Sequence changes in a minibinder against a pike V-set domain

A surface that mixes aromatic, polar and charged side chains poses a problem of balance: a binder has to cover the oily patches while supplying partners for the polar groups it cuts off from water. Here that surface belongs to an immunoglobulin V-set domain-containing protein from northern pike, Esox lucius, and the candidate is a 65-residue minibinder.

Target sequence: MPIVGSLKTCQYYGALGGTVYLRLVTDDIENTDINLKKDPSGKSIDLFRRKNKTNFINEAIKSRSEFFINNGTLKISNIERSDAGEYSSETFNSSGISLTCIRFQLSIEGKYPTFCSFN

Starting binder: ERANMVQFPLELDGEEYHVIFFRKDGKIKYDVIGDDVSPEIAARLLRKLMKNERYRRILEAFIAQ

Co-folded model of the target and the binder:
Amino acid sequence: MPIVGSLKTCQYYGALGGTVYLRLVTDDIENTDINLKKDPSGKSIDLFRRKNKTNFINEAIKSRSEFFINNGTLKISNIERSDAGEYSSETFNSSGISLTCIRFQLSIEGKYPTFCSFN
Amino acid sequence: ERANMVQFPLELDGEEYHVIFFRKDGKIKYDVIGDDVSPEIAARLLRKLMKNERYRRILEAFIAQ
């Protein structure tokens, strides 16, 4: 897979019934498009998309999630076991050029620090 | 492969917050994520983080990279 932007990998942890905060974008948040998918290696599911300042949240998480524009974070509450697994998030500038690509794993094992690195 | 971000879950007065440290432009910055974060809440969270021996060691290792 060709990668135009930077690649970042993260390990997130959540507690069953708890809350996780996913940091999807850090710079120029208002003008950055976002595509968050679950199970990107399989039958991927679009969970959250931001395009042209319009947000879409998949019905699977809509009632228990909120995007915070001021810090580029997606909050997901009432974490379920089915939330565990692999995710990918890609950001794009207003010209459609890919800026970052983040792959992360969410484990339902309790509250632990999240670590991310570039490869 | 060096970590470029660490994120710590913390609780203050029954509310959950996350403190994020990350590298940007050769510098370490932080942010506090949660509902209605004030400078006072941020300061209390940082103090609580530094009193947690495991969290403090992780942060120190991250800074030293």
């Amino acid at each position: 897979m060709p990668i135009v932007g930077s690649l970042k990998t993260c390990q997130y942890y959540g507690a069953l019934g708890g809350t996780v905060y996913l940091r999807l974008v850090t710079d120029d948040i208002e003008n950055t498009d976002i595509n968050l998918k679950k199970d990107p290696s399989g039958k991927s599911i679009d969970l959250f998309r931001r395009k042209n300042k319009t947000n879409f949240i998949n019905e699977a998480i809509k009632s228990r999630s909120e995007f915070f524009i001021n810090n580029g974070t997606l909050k997901i509450s009432n974490i379920e076991r089915s939330d565990a697994g692999e995710y990918s998030s890609e950001t794009f500038n207003s010209s459609g050029i890919s800026l970052t690509c983040i792959r992360f794993q969410l484990s339902i094992e309790g509250k632990y620090p999240t670590f991310c690195s570039f490869n | 492969e060096r970590a470029n971000m660490v994120q710590f879950p913390l609780e203050l007065d029954g509310e959950e917050y996350h403190v994020i440290f990350f590298r940007k432009d050769g510098k370490i910055k932080y942010d506090v994520i949660g509902d209605d974060v004030s400078p006072e809440i941020a300061a209390r969270l940082l103090r609580k983080l530094m009193k947690n021996e495991r969290y403090r060691r992780i942060l120190e290792a991250f800074i030293a990279q």

Structures and outcomes alike are computer predictions, based on a model's appraisal of each interface, and none is measured. Each mutant is made from the best design so far, the incumbent, and compared with it.

Mutant 1. The binder takes p.Glu1Asp in its N-terminal loop, with p.Asp31Glu and p.Ile33Arg in strand 3. The starting design has no reliable placement on the target, so the partners of its residues are unknown. Predicted binding is weaker, and the changes are dropped. The mutant cannot be placed either, leaving the loss unexplained.

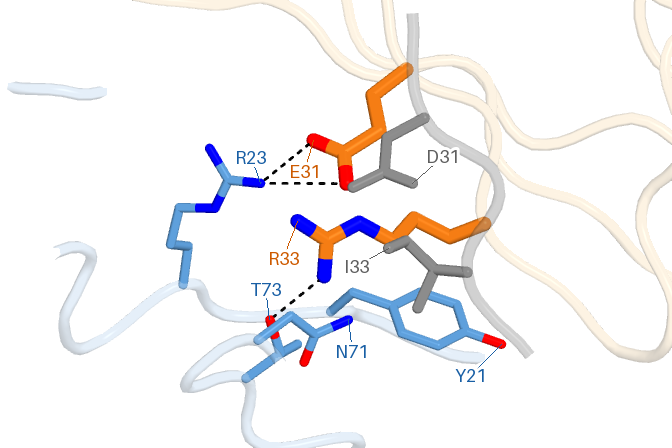
Binder changes p.Ile33Arg and p.Asp31Glu with target Tyr21, Arg23, Asn71 and Thr73; in close-ups, old side chains are gray, new ones orange and target residues blue. Only one of the repeated predictions is pictured each time, with dashes for its possible hydrogen bonds; the text follows the consensus of the predictions, so the two can differ.

Mutant 2. In binder strand 2, p.Phe22Ile exchanges a ring for a branched chain, while p.Gly34Ser adds a hydroxyl to a loop. Neither old residue has a known partner. Predicted binding is about the same, so the incumbent stays. How the chains meet remains uncertain.

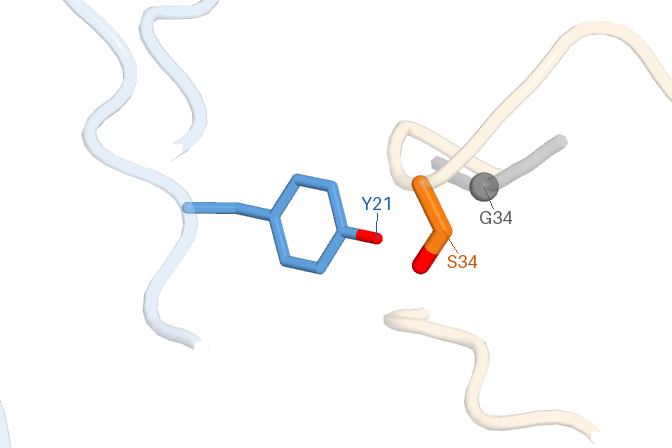
Binder change p.Gly34Ser with target Tyr21.

Mutant 3. The changes p.Glu1Val and p.Ala3Ser remove a charge and add a hydroxyl in the binder's N-terminal loop, whose contacts are undefined. The pair makes little difference to predicted binding and is not kept. No dependable arrangement emerges.

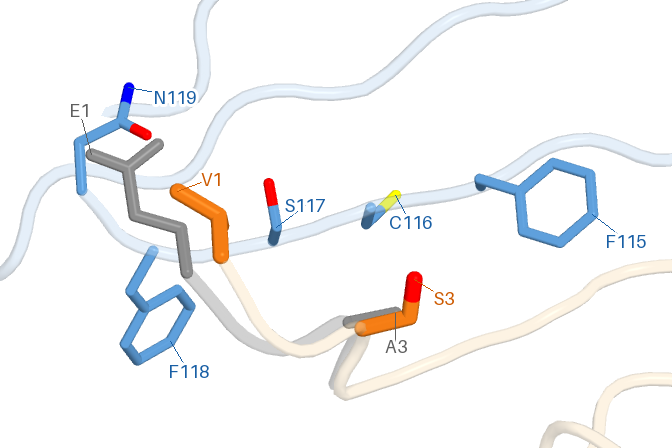
Binder changes p.Ala3Ser and p.Glu1Val with the target stretch from Phe115 to Asn119.

Mutant 4. With p.Glu16Trp, a bulky indole replaces an acid of unknown contacts in binder strand 2. The mutant is expected to be a weaker binder and is set aside. Its position is unresolved, so either the lost charge or the added bulk could be responsible.

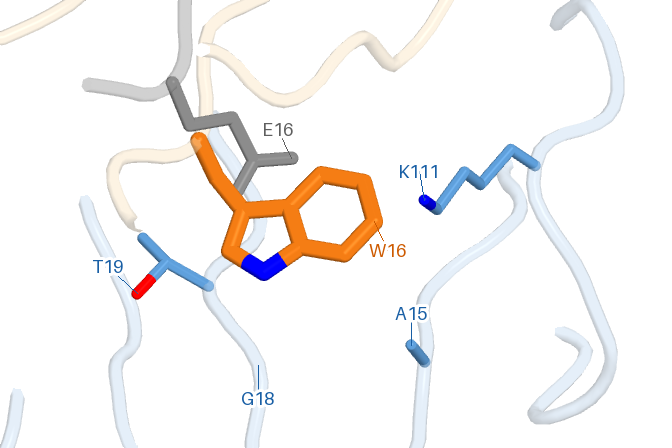
Binder change p.Glu16Trp with target Ala15, Gly18, Thr19 and Lys111.

Mutant 5. Three binder residues without assigned partners change: p.Glu1Leu at the terminus, p.Phe8Leu in strand 1 and p.Ile58Val in helix 2. Predicted binding is essentially unchanged, and the starting design remains the incumbent. This mutant can nevertheless be placed, with binder Leu1 against target Asn119, Leu8 against target Pro113 and Val58 against target Phe115. A better-defined model need not mean stronger predicted binding.

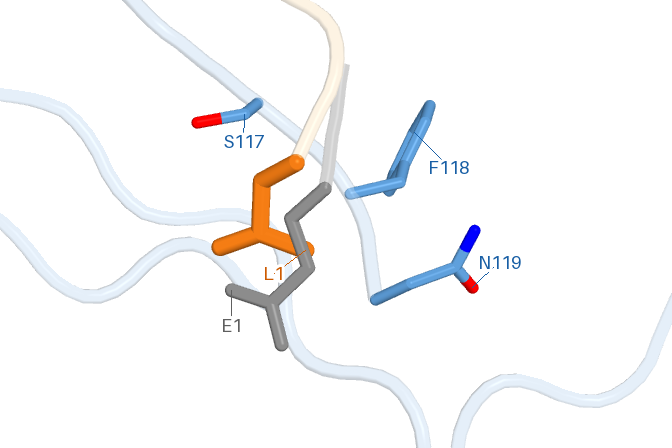
Binder change p.Glu1Leu with target Ser117, Phe118 and Asn119.

Mutant 6. Hydrophobic side chains enter the binder through p.Ala3Ile in the first loop, p.Pro9Met in strand 1 and p.Arg54Met in helix 2, all at positions with undetermined contacts. Predicted binding is weaker, and none is retained. Without a trustworthy complex, the three effects cannot be separated.

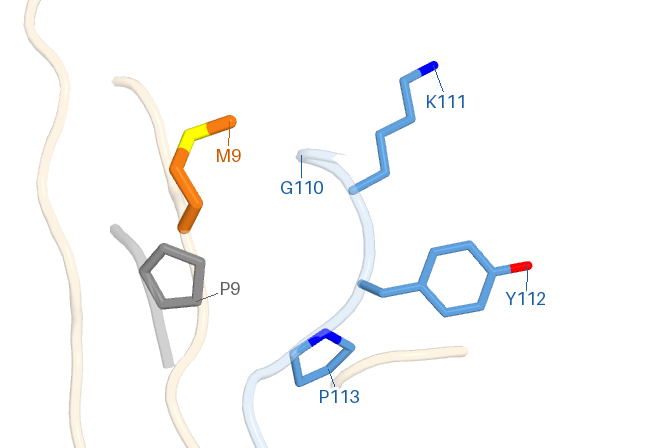
Binder change p.Pro9Met with target Gly110, Lys111, Tyr112 and Pro113.

Mutant 7. In binder strand 2, p.His18Lys puts a flexible cation in place of an imidazole with no established partner. The result is expected to be a weaker binder, so histidine stays. The ring may matter, but the mutant yields no reliable contacts to test that idea.

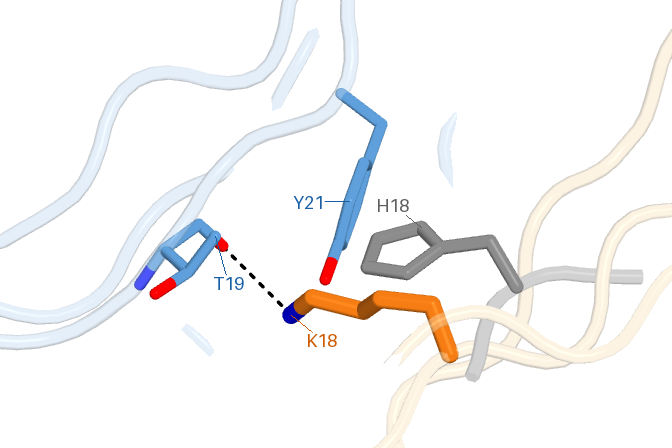
Binder change p.His18Lys with target Thr19 and Tyr21.

Mutant 8. Binder strands 1, 2 and 3 receive p.Pro9Ile, p.Lys24Ser and p.Ile33Val, respectively; what the old residues touch is unknown. Predicted binding weakens, and the set is discarded. The docking is again uncertain. Both mutants that replace binder Pro9 have lost ground, although neither isolates it.

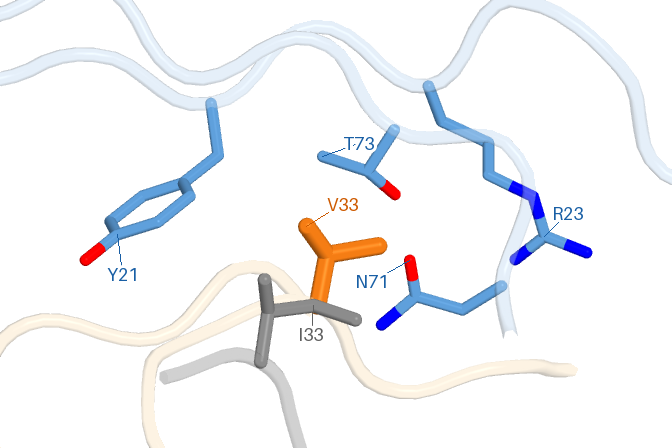
Binder change p.Ile33Val with target Tyr21, Arg23, Asn71 and Thr73.

Mutant 9. The binder's N-terminal loop, still unplaced in the incumbent, loses a positive charge through p.Arg2Val and gains an amide through p.Ala3Asn. Predicted binding holds roughly level, and the incumbent stands. No contacts can be assigned to either new residue.

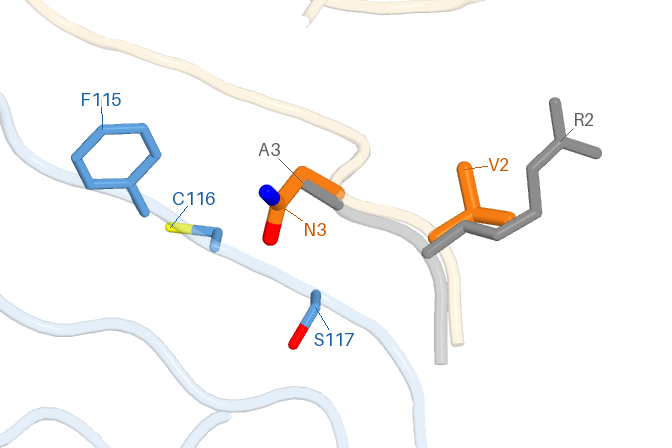
Binder changes p.Ala3Asn and p.Arg2Val with target Phe115, Cys116 and Ser117.

Mutant 10. Two rings in binder strand 2, neither with known contacts, give way to nonaromatic chains in p.His18Leu and p.Phe22Met. This mutant is expected to be a weaker binder and is dropped. It has no settled orientation, but together with mutant 7 it suggests that binder His18 is worth keeping. The methionine may also contribute.

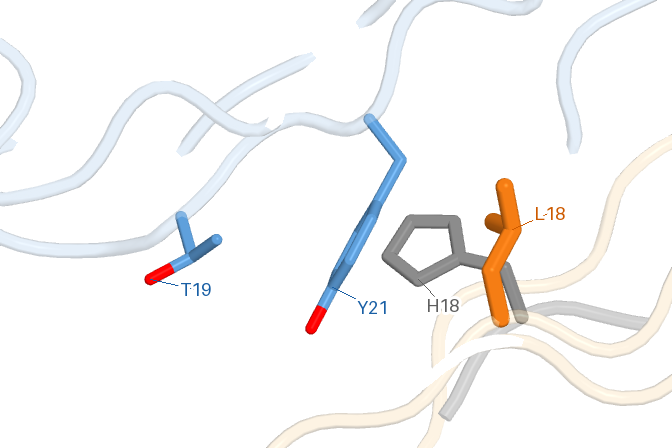
Binder change p.His18Leu with target Thr19 and Tyr21.

Mutant 11. In binder strand 1, p.Asn4Asp turns an amide with no assigned partner into a carboxylate of nearly the same shape. Predicted binding is stronger, and the mutant becomes the incumbent. The complex is now well defined: binder Asp4 forms a salt bridge with target Lys8, rests against target Phe118 and shares a main-chain hydrogen bond with target Cys116. Asparagine could make the same backbone bond, so the charge is the likely difference, perhaps holding the two strands in register.

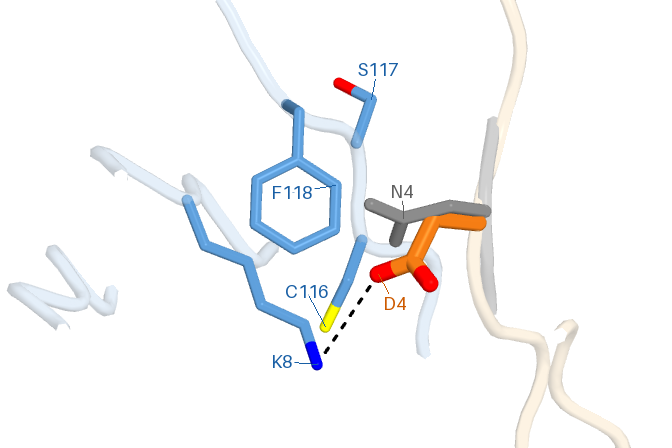
Binder change p.Asn4Asp with target Lys8, Cys116, Ser117 and Phe118.

Mutant 12. The change p.Val6Ala trims a binder strand 1 residue that lies against target Phe115, and p.Ile20Met replaces a strand 2 residue that leans on target Arg23. Predicted binding is much weaker, and both are rejected. The binder no longer has a reliable placement. Less hydrophobic cover for Phe115 is a plausible cause, but it cannot be separated from the effect of the methionine.

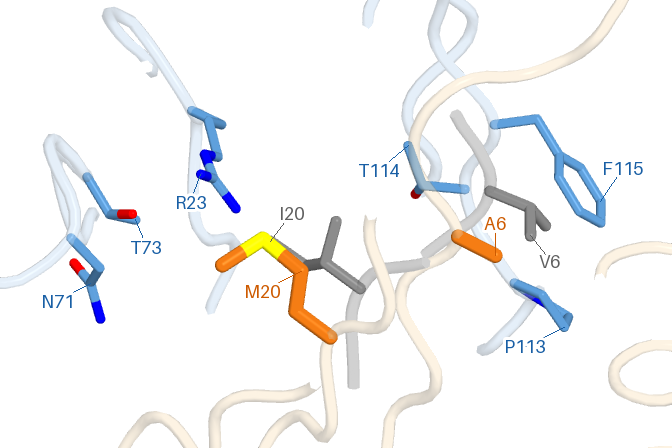
Binder changes p.Val6Ala and p.Ile20Met with target Arg23, Asn71, Thr73 and Pro113 through Phe115.

Mutant 13. Two tyrosines enter the binder, p.Ala3Tyr and p.Phe22Tyr. The loop alanine only grazes target Cys116 and Ser117, and the strand 2 phenylalanine just reaches target Arg23. The mutant is expected to be a stronger binder, and both changes are carried forward. Binder Tyr3 lies against target Phe115 and Cys116, Tyr22 still only brushes Arg23, and binder Lys24 gains packing with target Asp27. The larger surface at position 3 is an attractive explanation, though neither tyrosine is tested alone.

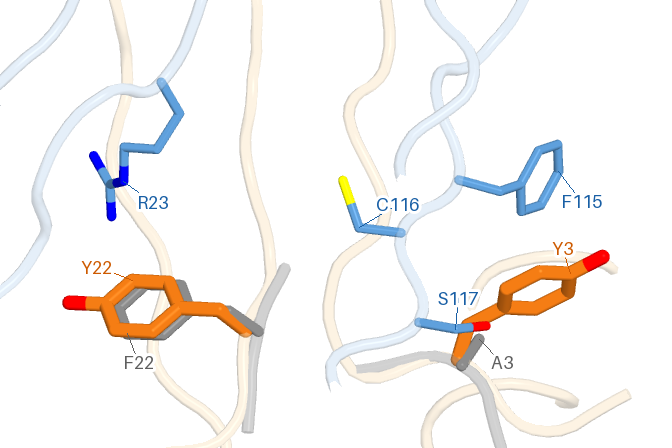
Binder changes p.Ala3Tyr and p.Phe22Tyr with target Arg23, Phe115, Cys116 and Ser117.

Mutant 14. Now p.Ile20Met is made alone, where binder isoleucine rests on target Arg23. Predicted binding is far weaker, so the incumbent is unchanged. Methionine still meets Arg23, but packing is lost elsewhere: binder Met5 with target Arg23, binder Lys24 with target Asp27, and binder Ile33 with target Asn71. Beta-branched isoleucine suits a strand, and among these neighbors a longer, more flexible chain may shift how the sheet sits.

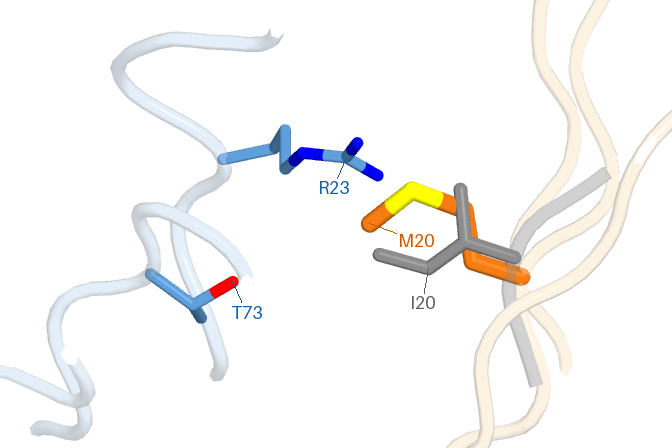
Binder change p.Ile20Met with target Arg23 and Thr73.

Mutant 15. The change p.Lys24Glu reverses the charge of a binder strand 2 residue that packs and forms a salt bridge with target Asp27. Alongside it, p.Tyr55Lys removes a helix 2 ring from target Pro113. This is expected to be a much weaker binder, and neither change survives. The complex loses its definition. Repulsion between acids and loss of aromatic packing on proline are both credible reasons, and their shares are unknown.

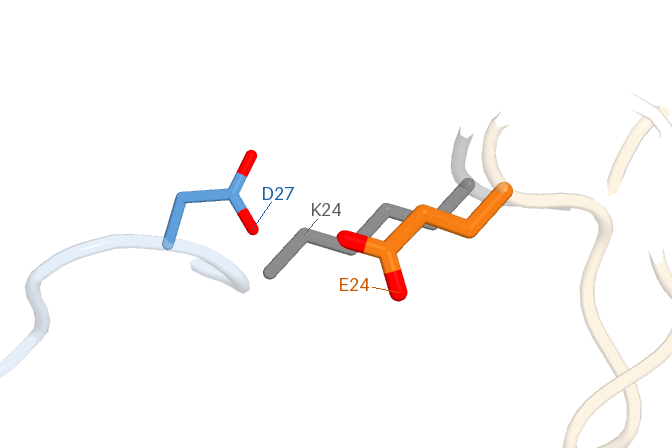
Binder change p.Lys24Glu with target Asp27.

Mutant 16. The binder receives p.Val32Thr in strand 3, p.Gly34Leu in the following loop and p.Ile58Val in helix 2. Beforehand, the valine lightly touches target Asn71, the glycine skims target Tyr21 and Phe68, and the isoleucine sits against target Phe115. Predicted binding is far weaker, and the incumbent stays. Binder Leu34 now presses on both target rings and Val58 keeps Phe115, but Thr32 has no consistent partner. The same packing lost in mutant 14 disappears again, suggesting that a local gain comes at the cost of the wider fit.

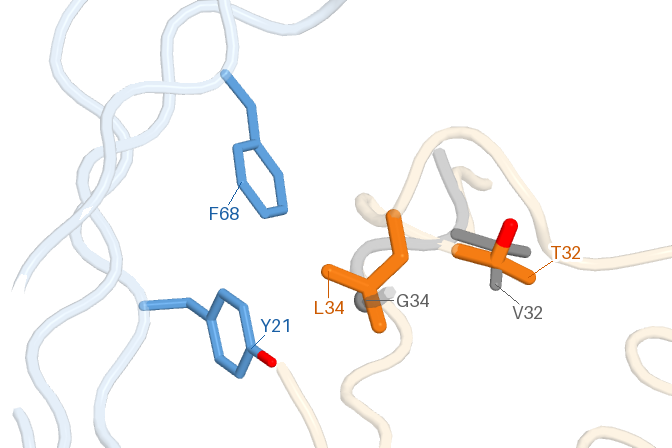
Binder changes p.Gly34Leu and p.Val32Thr with target Tyr21 and Phe68.

Mutant 17. Three binder isoleucines change through p.Ile20Met, p.Ile33Leu and p.Ile58Leu. In the incumbent, the first contacts target Arg23, the second target Tyr21, Asn71 and Thr73, and the third target Phe115. Predicted binding is stronger, and all three are kept. Met20 stays on Arg23, Leu33 retains only Tyr21, and Leu58 moves to target Pro113. Binder Glu1 gains packing with target Ser117, while binder Arg2 and His18 gain hydrogen bonds to the backbones of target Phe118 and Thr19. Binder Tyr3, Met5 and Gln7 lose packing with target Cys116, Arg23 and Thr114, respectively. Since p.Ile20Met alone is so costly, one or both leucines probably allow a different seating that accommodates it.

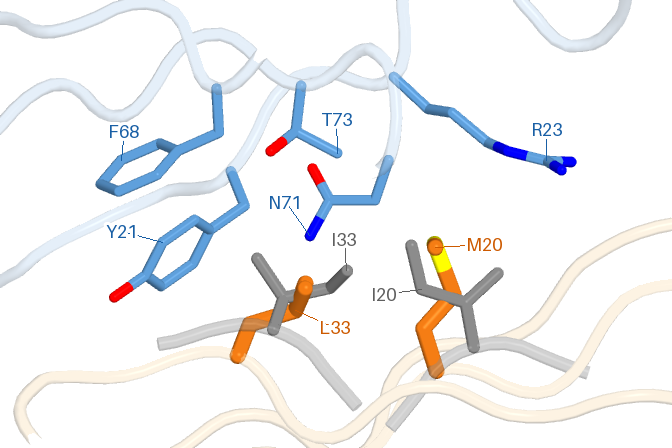
Binder changes p.Ile33Leu and p.Ile20Met with target Tyr21, Arg23, Phe68, Asn71 and Thr73.

Mutant 17 is the best design overall, carrying p.Ala3Tyr, p.Asn4Asp, p.Ile20Met, p.Phe22Tyr, p.Ile33Leu and p.Ile58Leu. It is expected to be a far stronger binder than the start, and its interface is modelled with confidence.

Final binder: ERYDMVQFPLELDGEEYHVMFYRKDGKIKYDVLGDDVSPEIAARLLRKLMKNERYRRLLEAFIAQ

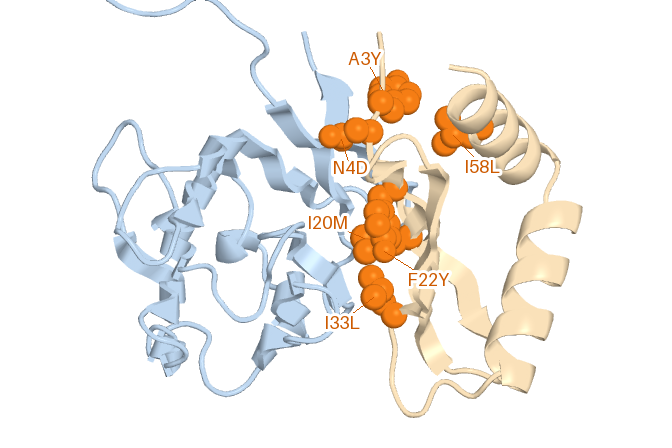
The whole final complex, with the target pale blue, the binder pale orange and side chains that differ from the start as orange spheres.

The predictions favor a binder that pairs its backbone with the target's C-terminal strand, here through binder Arg2, Asp4, Met5 and Gln7 along target Thr114 to Phe118. An acid at binder position 4, facing target Lys8, is the best-supported side-chain choice. Complementary charges continue across the final model, where binder Glu16, Lys24 and Asp35 meet target Lys111, Asp27 and Lys75, respectively.

Around these pairs, the models favor aromatic and aliphatic cover: binder Tyr3 on target Phe115; Phe8, Tyr55 and Leu58 around target Pro113; Pro9 against target Lys111 and Tyr112; His18 and Leu33 on target Tyr21; and Met20 and Tyr22 along target Arg23. Single changes argue against tryptophan at binder position 16, lysine at 18, and methionine at 20 without the accompanying leucines. Combined changes argue, less directly, against shrinking binder Val6, replacing Pro9 or Tyr55, reversing the charge at 24, or adding bulk at 34. Predicted binding on this surface appears to depend on how the whole sheet sits, so even a conservative hydrophobic change is best judged together with its neighbors.